The target was a CinA family protein from Hymenobacteraceae, possibly a single domain of it. Its site consisted of an exposed strand, the adjoining loops and the surfaces of nearby helices, and the design was an 85-residue minibinder.

Target sequence: MKPEELTQLMMKLKDKSLSLAFAESCTGGSLAAALSEATGTADVFLGSMVTYNAVAKNKVLGVKNETLKLYTAESQQVTNEMVQGLQKLLKADVCVAVTGLFGEGGSETAEKPVGTTFVSILFKDKVEEYRQVFKGDAQKMRDQAKDFIFQKLQETVERHFQHE

Starting binder sequence: SASVAEAPGALVIVAPGVLRRLSPEARQRFIDLVRELARLAAAPDDDDDEEIDRLRQELINFFDPEDFRAFRRELAADEVDEEEQ

The predicted pose of the binder on its target:
């Protein structure tokens, strides 16, 4: 997503007095970094909690150990708990959480291949869930995930304000 | 610039606007809090669970949305009509 489009998204959030926060894993801070290219980010963006491992997800964001055991760290269920923990911790109006498999040696299966990404967007007490499989090396997967997340965030904001 | 706490398994990035509203003492306390929370979370000991919960509750107090909205209204007062009505 282009810096100009991110700036327009930040302005829409500012106009509605809505704050934004991220809970990242596989993106490694890339969502927060992308916003550094946009104008007006400081007016809306509270911060990002980047939790790289299961223990950090549990201790920092409150993801249940049972959920991590049952579904693995890369799952919609864990991502949903990350976004709920983020909202409780940072109290942002719009919260986004992401997990995914950008390399080998993780929890991949035939049904969850390398490139599988889970996104949860929490807004007005509703969680929207997304699952995508991205292709390429880890950096290409990270770039695709970033663009996808900002696109879905934009759609969420526009849906609630009917293109305004 | 933004305050960052880093330990194995966790990184916290905080927007500069949140920190500008804090006194120097409060900013330092926030930075230390985030660092300690990240450190305990990255190398967990079951004896630390109560301390982690206490630190998380203290962190929540720095991210009060009403305080953030008050800060936004202050910035907007330097601009034409953004907070009008």

All structures and binding effects described here were predicted by computation, not measured in a laboratory.

At the start, binder residues 9 to 15 paired through their backbone with the target stretch from Leu46 to Tyr52. Binder helices covered the target's Leu46, Leu89 and Leu90, and a binder loop reached the target's Lys59. Each step mutated the parent, meaning the best design so far. Mutated residues always belong to the binder, and the partners they contact belong to the target.

The first step put glycine in place of Ala10 and aspartate in place of Glu82, and the binder was predicted to bind about as well as before. Ala10, on the pairing strand, had brushed a patch that included Val50 and Val60, whereas glycine made a backbone hydrogen bond with Tyr52. Neither residue at 82 had a steady partner. The parent was retained.

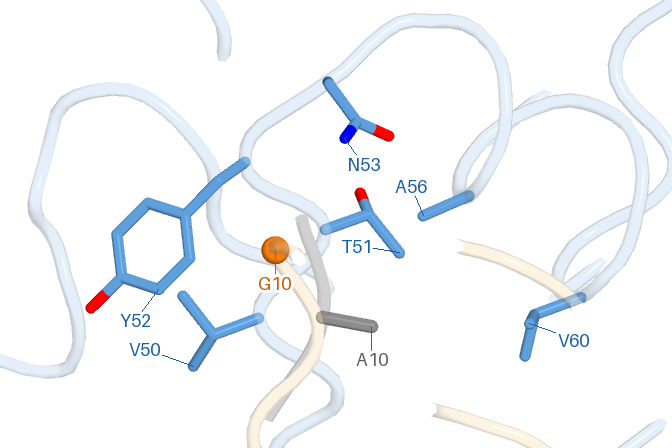
Glycine in place of Ala10 near the target's Val50, Tyr52 and Val60, with the old side chain gray, the new one orange and target residues blue. Throughout, dashed lines are the polar contacts of just the one model drawn; the text follows the consensus of the predictions, so the two can differ.

For glutamine in place of Arg56 with phenylalanine in place of Ile60, the computed verdict was detrimental. On their shared helix, Arg56 had hydrogen-bonded to the backbone of Lys59, and Ile60 had rested against Leu89 and Lys91. The variant could not be placed reliably on the target. Glutamine may have lacked the reach, or the ring may have been too bulky.

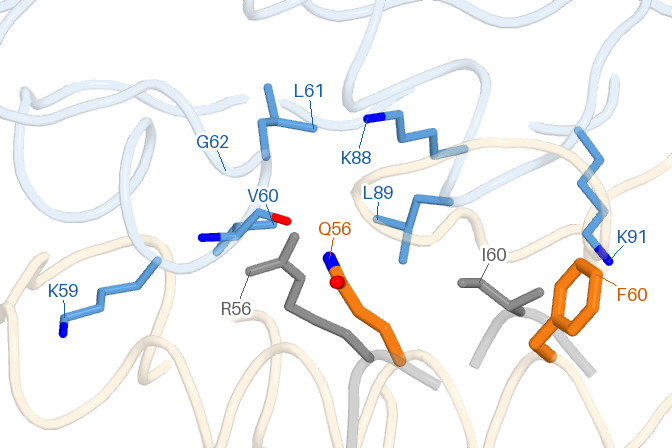
Glutamine in place of Arg56 and phenylalanine in place of Ile60, overlaid on the parent's pose near the target's Lys59, Leu89 and Lys91.

Leucine in place of Phe63 gave a weaker predicted binder, with no trustworthy pose. The helical phenylalanine had lain against Leu46 and Leu90. Since this mutation came alone and kept the position hydrophobic, the ring's size or flat shape probably mattered.

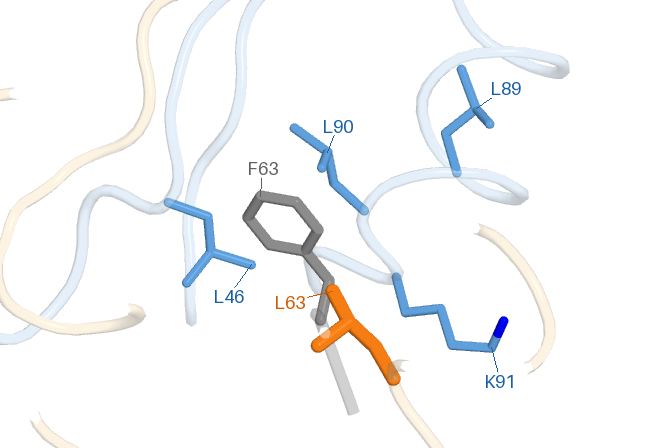
Leucine in place of Phe63, beside the target's Leu46 and Leu90.

Isoleucine in place of Val12, valine in place of Leu19 and glutamate in place of Pro44 together left predicted binding unchanged. Val12 had packed against Met49, which the larger isoleucine only grazed. Position 19 had no steady partner in either form, and loop position 44 lost its faint contact with Val55 and Lys59. None was kept.

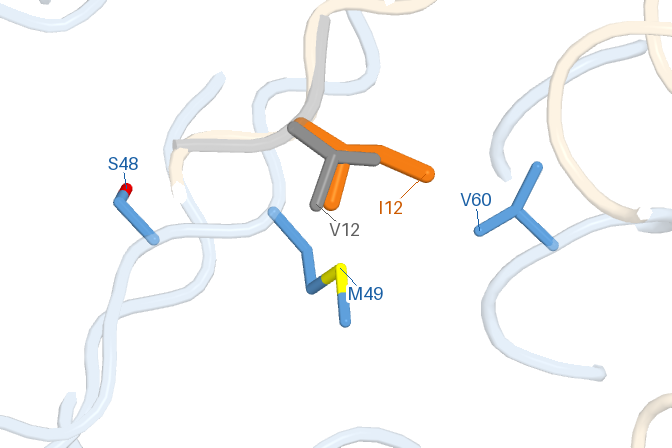
Isoleucine in place of Val12, near the target's Ser48 and Met49.

With isoleucine in place of Asp49, glutamate in place of Gln57 and valine in place of Arg72, the binder was expected to bind worse. Asp49 had formed a salt bridge with Lys59, Arg72 had hydrogen-bonded to the backbone of Asp43, and Gln57 had no regular partner. Hydrocarbon side chains can make neither polar interaction, a possible reason why no dependable pose emerged.

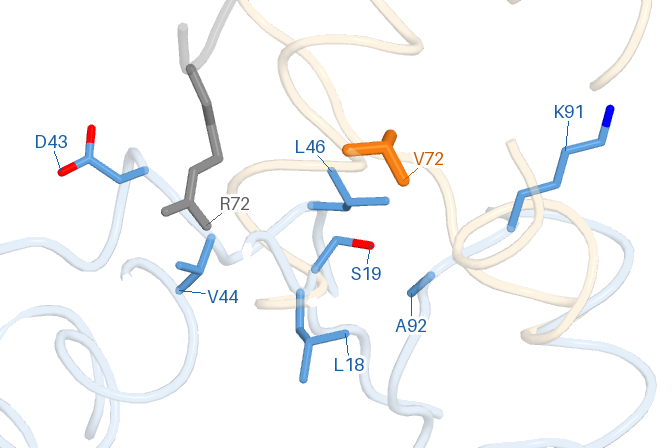
Valine in place of Arg72, overlaid on the parent's pose near the target's Asp43, Val44 and Leu46.

Leucine in place of Arg20 with tyrosine in place of Ala41 was judged detrimental to modelled binding. Arg20 had lightly touched Ala42, while Ala41 sat close to the target helix carrying Ala56, Lys59 and Val60. Tyrosine may have crowded that helix, but the variant's placement was too uncertain to tell.

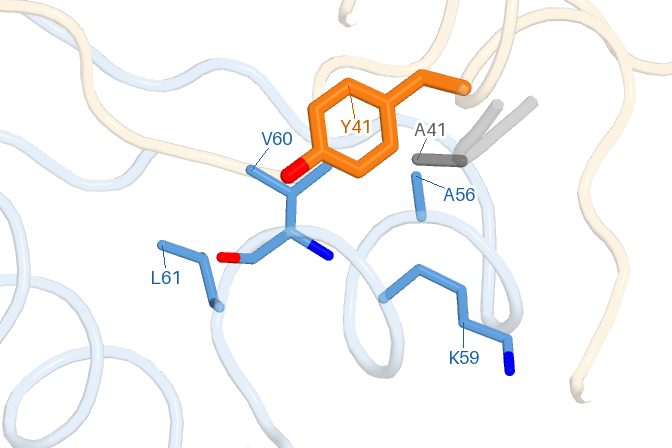
Tyrosine in place of Ala41, overlaid on the parent's pose near the target's Ala56, Lys59 and Val60.

The next variant carried isoleucine in place of Val18, phenylalanine in place of Arg56 and tryptophan in place of Phe63, and it was the weaker predicted binder. Val18 and Phe63 had both leaned on Leu46, so enlarging them may have overfilled that space. Phenylalanine also could not supply Arg56's hydrogen bond. No convincing pose was found.

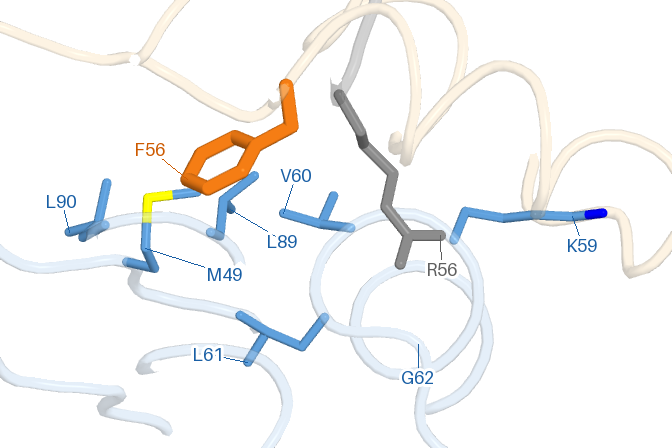
Phenylalanine in place of Arg56, overlaid on the parent's pose near the target's Lys59, Val60 and Leu89.

Histidine in place of Asp49 together with glutamate in place of Arg72 weakened predicted binding and left the pose unresolved. Histidine removed the negative charge facing Lys59, and glutamate introduced one near Asp43. Either could have been responsible.

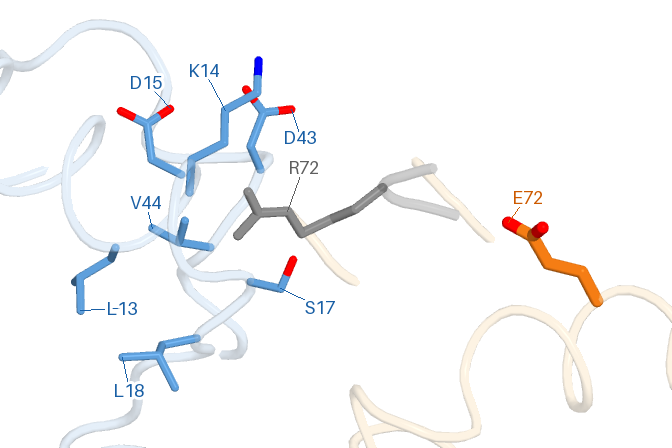
Glutamate in place of Arg72, overlaid on the parent's pose near the target's Lys14 and Asp43.

As for aspartate in place of Ala41 with proline in place of Arg56, the binder ended up binding worse in the model, without a credible pose. Aspartate brought a charge close to the nonpolar Val60. Proline gave up the hydrogen bond to Lys59 and, lacking a backbone NH, may have disrupted its own helix.

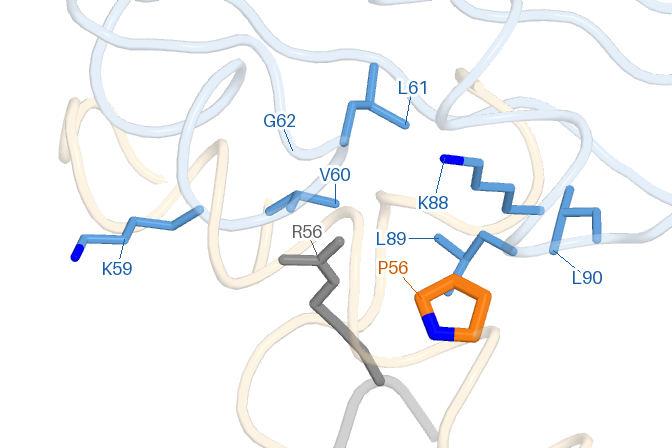
Proline in place of Arg56, overlaid on the parent's pose near the target's Lys59, Val60 and Leu89.

Glycine in place of Ala15 with valine in place of Arg72 drew a detrimental prediction, and its placement was unreliable. Ala15, just past the strand, had packed on Phe45 and made a backbone hydrogen bond with Leu46. Every variant that had replaced Arg72 had fared worse, which cast suspicion on losing its contact with Asp43, although it was never mutated alone.

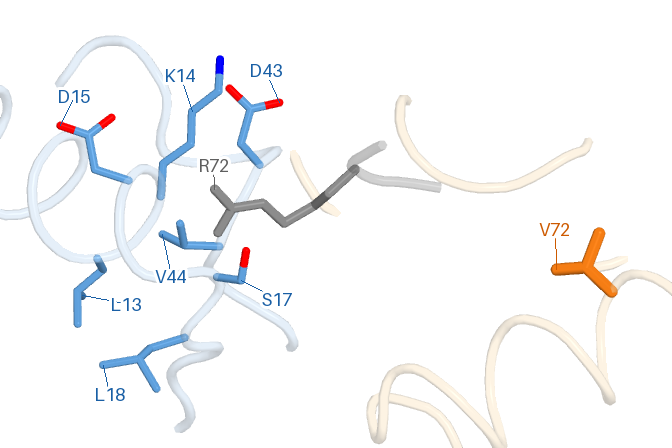
Valine in place of Arg72, overlaid on the parent's pose near the target's Lys14, Ser17 and Asp43.

A variant with arginine in place of Leu11, alanine in place of Pro44 and aspartate in place of Glu82 was the stronger predicted binder. Arginine kept leucine's backbone pairing and packing with Val50, and added a hydrogen bond to the backbone of Gly28. Its long nonpolar stem and polar tip suited both jobs. Positions 44 and 82 gained no contacts, so Arg11 was the likeliest contributor, although the binder's Leu37 also settled against Val60. This variant became the parent.

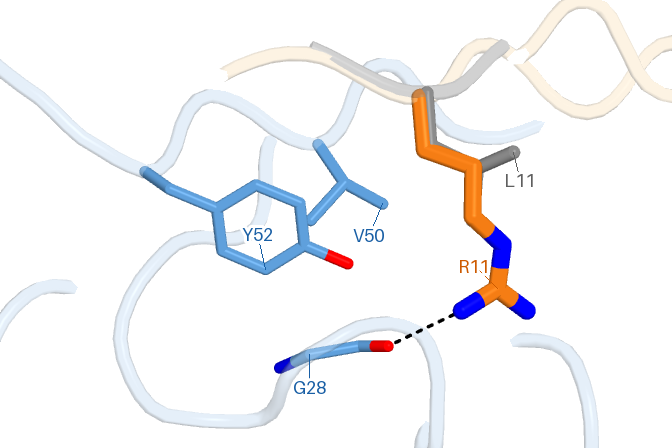
Arginine in place of Leu11, with the target's Gly28, Val50 and Tyr52.

Histidine in place of Phe30 with valine in place of Ile60 greatly weakened predicted binding, leaving no dependable pose. In the new parent, the helical Phe30 lay against Leu90, while Ile60 packed on Lys88 and made a backbone hydrogen bond to Lys91. A more polar ring and a shorter side chain plausibly eroded the nonpolar cover of this region.

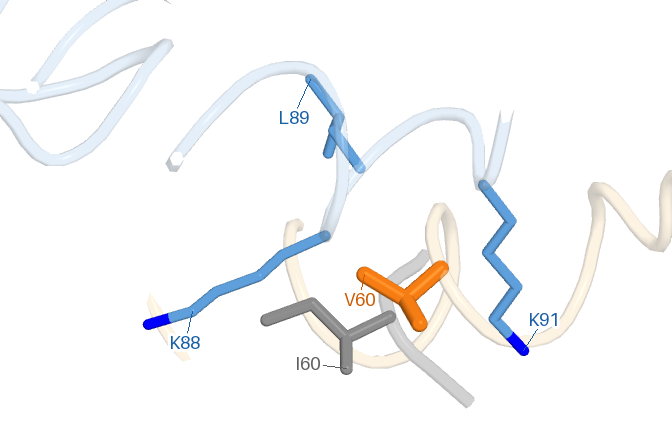
Valine in place of Ile60, beside the target's Lys88, Leu89 and Lys91.

With proline in place of Val14, histidine in place of Phe30 and leucine in place of Arg73, the binder was expected to bind far worse, and again could not be placed reliably. Val14 had only skimmed Leu46 and Gly47, and Arg73 only Ser17. Histidine at 30 was common to both large losses, making it a suspect, though proline could also have distorted the pairing strand.

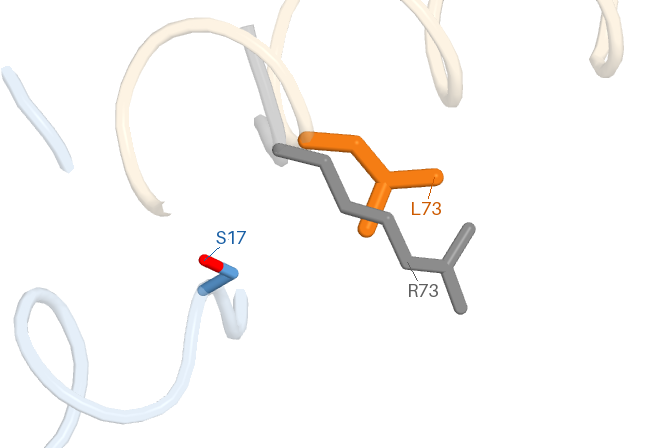
Leucine in place of Arg73, overlaid on the parent's pose near the target's Ser17.

For valine in place of Ala44, tryptophan in place of Leu59 and asparagine in place of Phe68, the computed verdict was detrimental. Tryptophan extended leucine's contact with Leu89 to Met49 and Leu90, while valine lost alanine's light touch on Val55 and Lys59. Asparagine exchanged the ring's packing on Leu46 for a hydrogen bond to the backbone of Lys91. Uncovering Leu46 may have cost more than the new contacts returned.

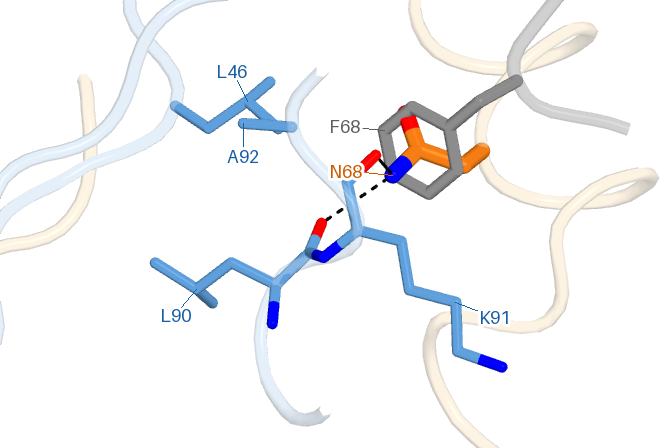
Asparagine in place of Phe68, near the target's Leu46 and Lys91.

Glycine in place of Ala15 with methionine in place of Ala76 made the stronger predicted binder, and both were carried forward. Glycine kept the backbone hydrogen bond with Leu46 but lost the packing on Phe45 and Leu46, while the binder's neighbouring Pro16 came to rest on Ala42. Methionine lost a faint contact with Ser17 and found no steady partner. These contacts did not clearly explain the gain. Glycine's earlier poor showing may have reflected the accompanying Val72 or the different parent.

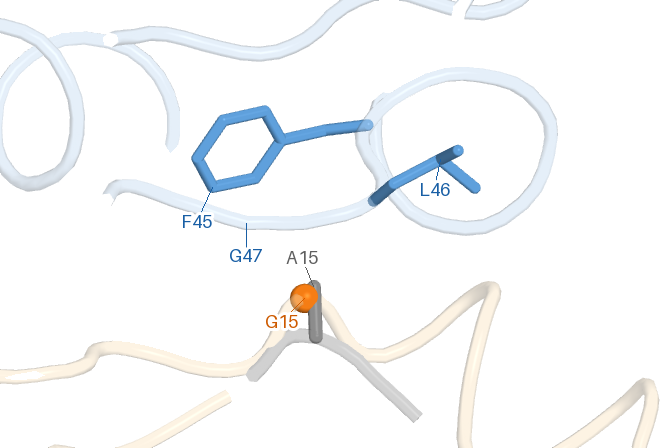
Glycine in place of Ala15, alongside the target's Phe45, Leu46 and Gly47.

Isoleucine in place of Val14 together with phenylalanine in place of Asp46 strengthened predicted binding, giving a new parent. Position 14 still just skimmed Leu46 and Gly47. In the binder's loop, Asp46 had formed a salt bridge with Lys59, whereas phenylalanine spread over Ala54, Val55, Asn58 and Asn65. The binder's Asp49 also lost its bridge to Lys59, and its Ile60 left Leu89, but its Ala44 now packed on that lysine and its Asp47 made a backbone hydrogen bond to it. Broad packing by the ring probably outweighed the exposed charge pairs.

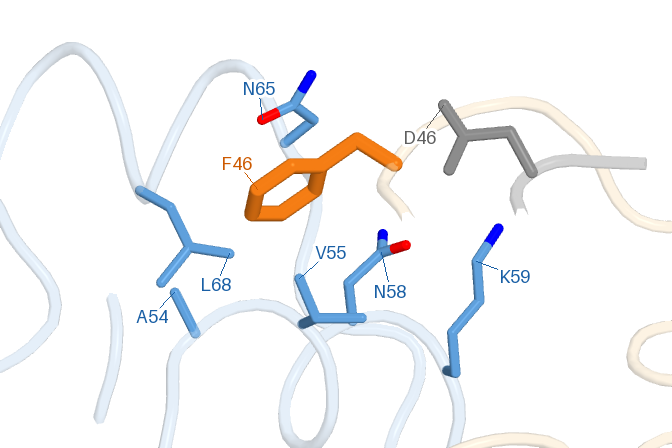
Phenylalanine in place of Asp46, with the old binder overlaid on the new pose, near the target's Ala54, Val55, Asn58, Lys59 and Asn65.

With valine in place of Ala10 alone, the binder was predicted to bind better, and the mutation was kept. Valine packed against Val60, which alanine had only brushed, and its branched side chain suits a strand. Elsewhere, the binder's Phe46 reached Leu68 and its Ile60 regained Leu89, while its Arg20 lost a salt bridge with Asp43 and its Leu37 left Val60. Since the glycine variant had been neutral, the likely benefit lay in filling space that both smaller residues left open.

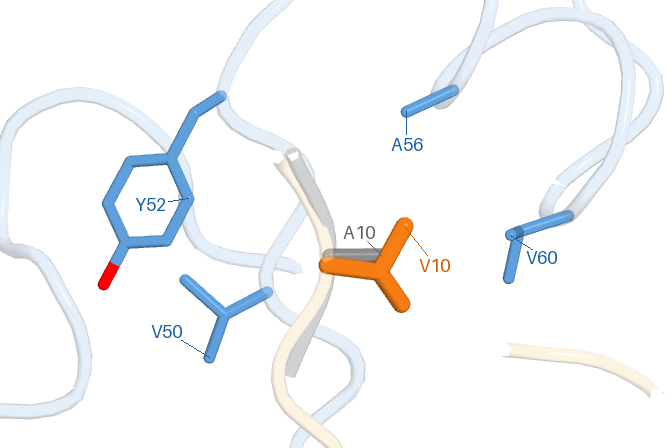
Valine in place of Ala10, among the target's Val50, Tyr52, Ala56 and Val60.

Serine in place of Asp47 was computed to be detrimental, so the parent stood. The backbone hydrogen bond to Lys59 disappeared, and the binder's Ala44 left Lys59 as its Phe46 left Ala54 and Val55. The binder's Asp49 recovered its salt bridge and its Arg56 packed on Leu89, without making up the difference. Aspartate apparently helped hold the loop in the shape that presented the ring.

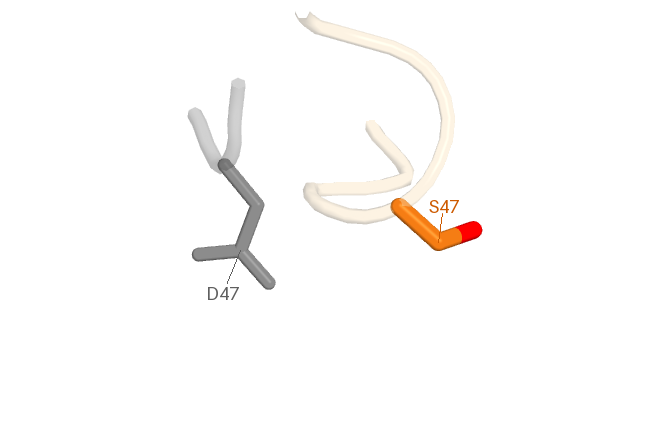
Serine in place of Asp47, with the old binder overlaid on the new pose and no target residue close enough to be drawn.

The best design overall was therefore the one completed by valine at position 10. It carried Val10, Arg11, Ile14, Gly15, Ala44, Phe46, Met76 and Asp82, and was predicted to bind far better than the start, with a confidently modelled interface.

Final binder sequence: SASVAEAPGVRVIIGPGVLRRLSPEARQRFIDLVRELARLAAAADFDDDEEIDRLRQELINFFDPEDFRAFRRELMADEVDDEEQ

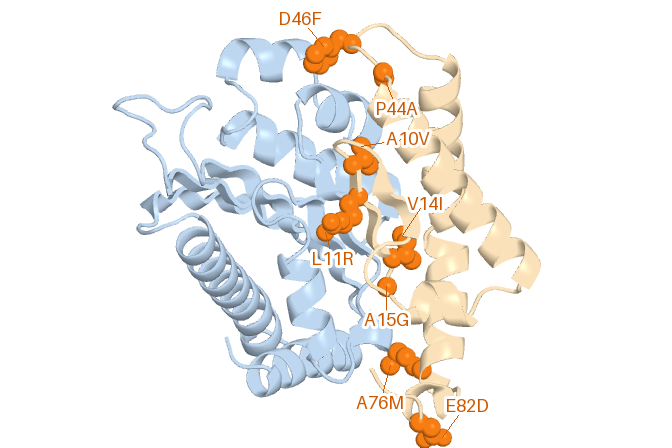
The final complex, with the target pale blue, the binder pale orange and the side chains that differ from the start as orange spheres.

The predictions favored a binder whose residues 9 to 15 paired by backbone with the target's Leu46, Ser48, Val50 and Tyr52. On that strand they favored a branched nonpolar side chain at 10 for the target's Val60 and, less certainly, arginine at 11 to cover Val50 and reach Gly28. In the loop they favored an aromatic ring at 46 against the target's Val55 helix, supported by aspartate at 47 beside Lys59. The target's Leu46, Leu89 and Leu90 were best served by the binder's existing hydrophobic residues, Val18, Leu59, Ile60, Phe63 and Phe68.

The clearest mutations to avoid, each predicted to hurt on its own, were leucine at 63 and serine at 47. Combined mutations also argued against polar residues at 30 or 68, bulk or charge at 41, proline within the strand or a helix, and replacing Ile60. The same held for replacing Arg56 or Arg72, although neither kept its starting contacts in the final interface.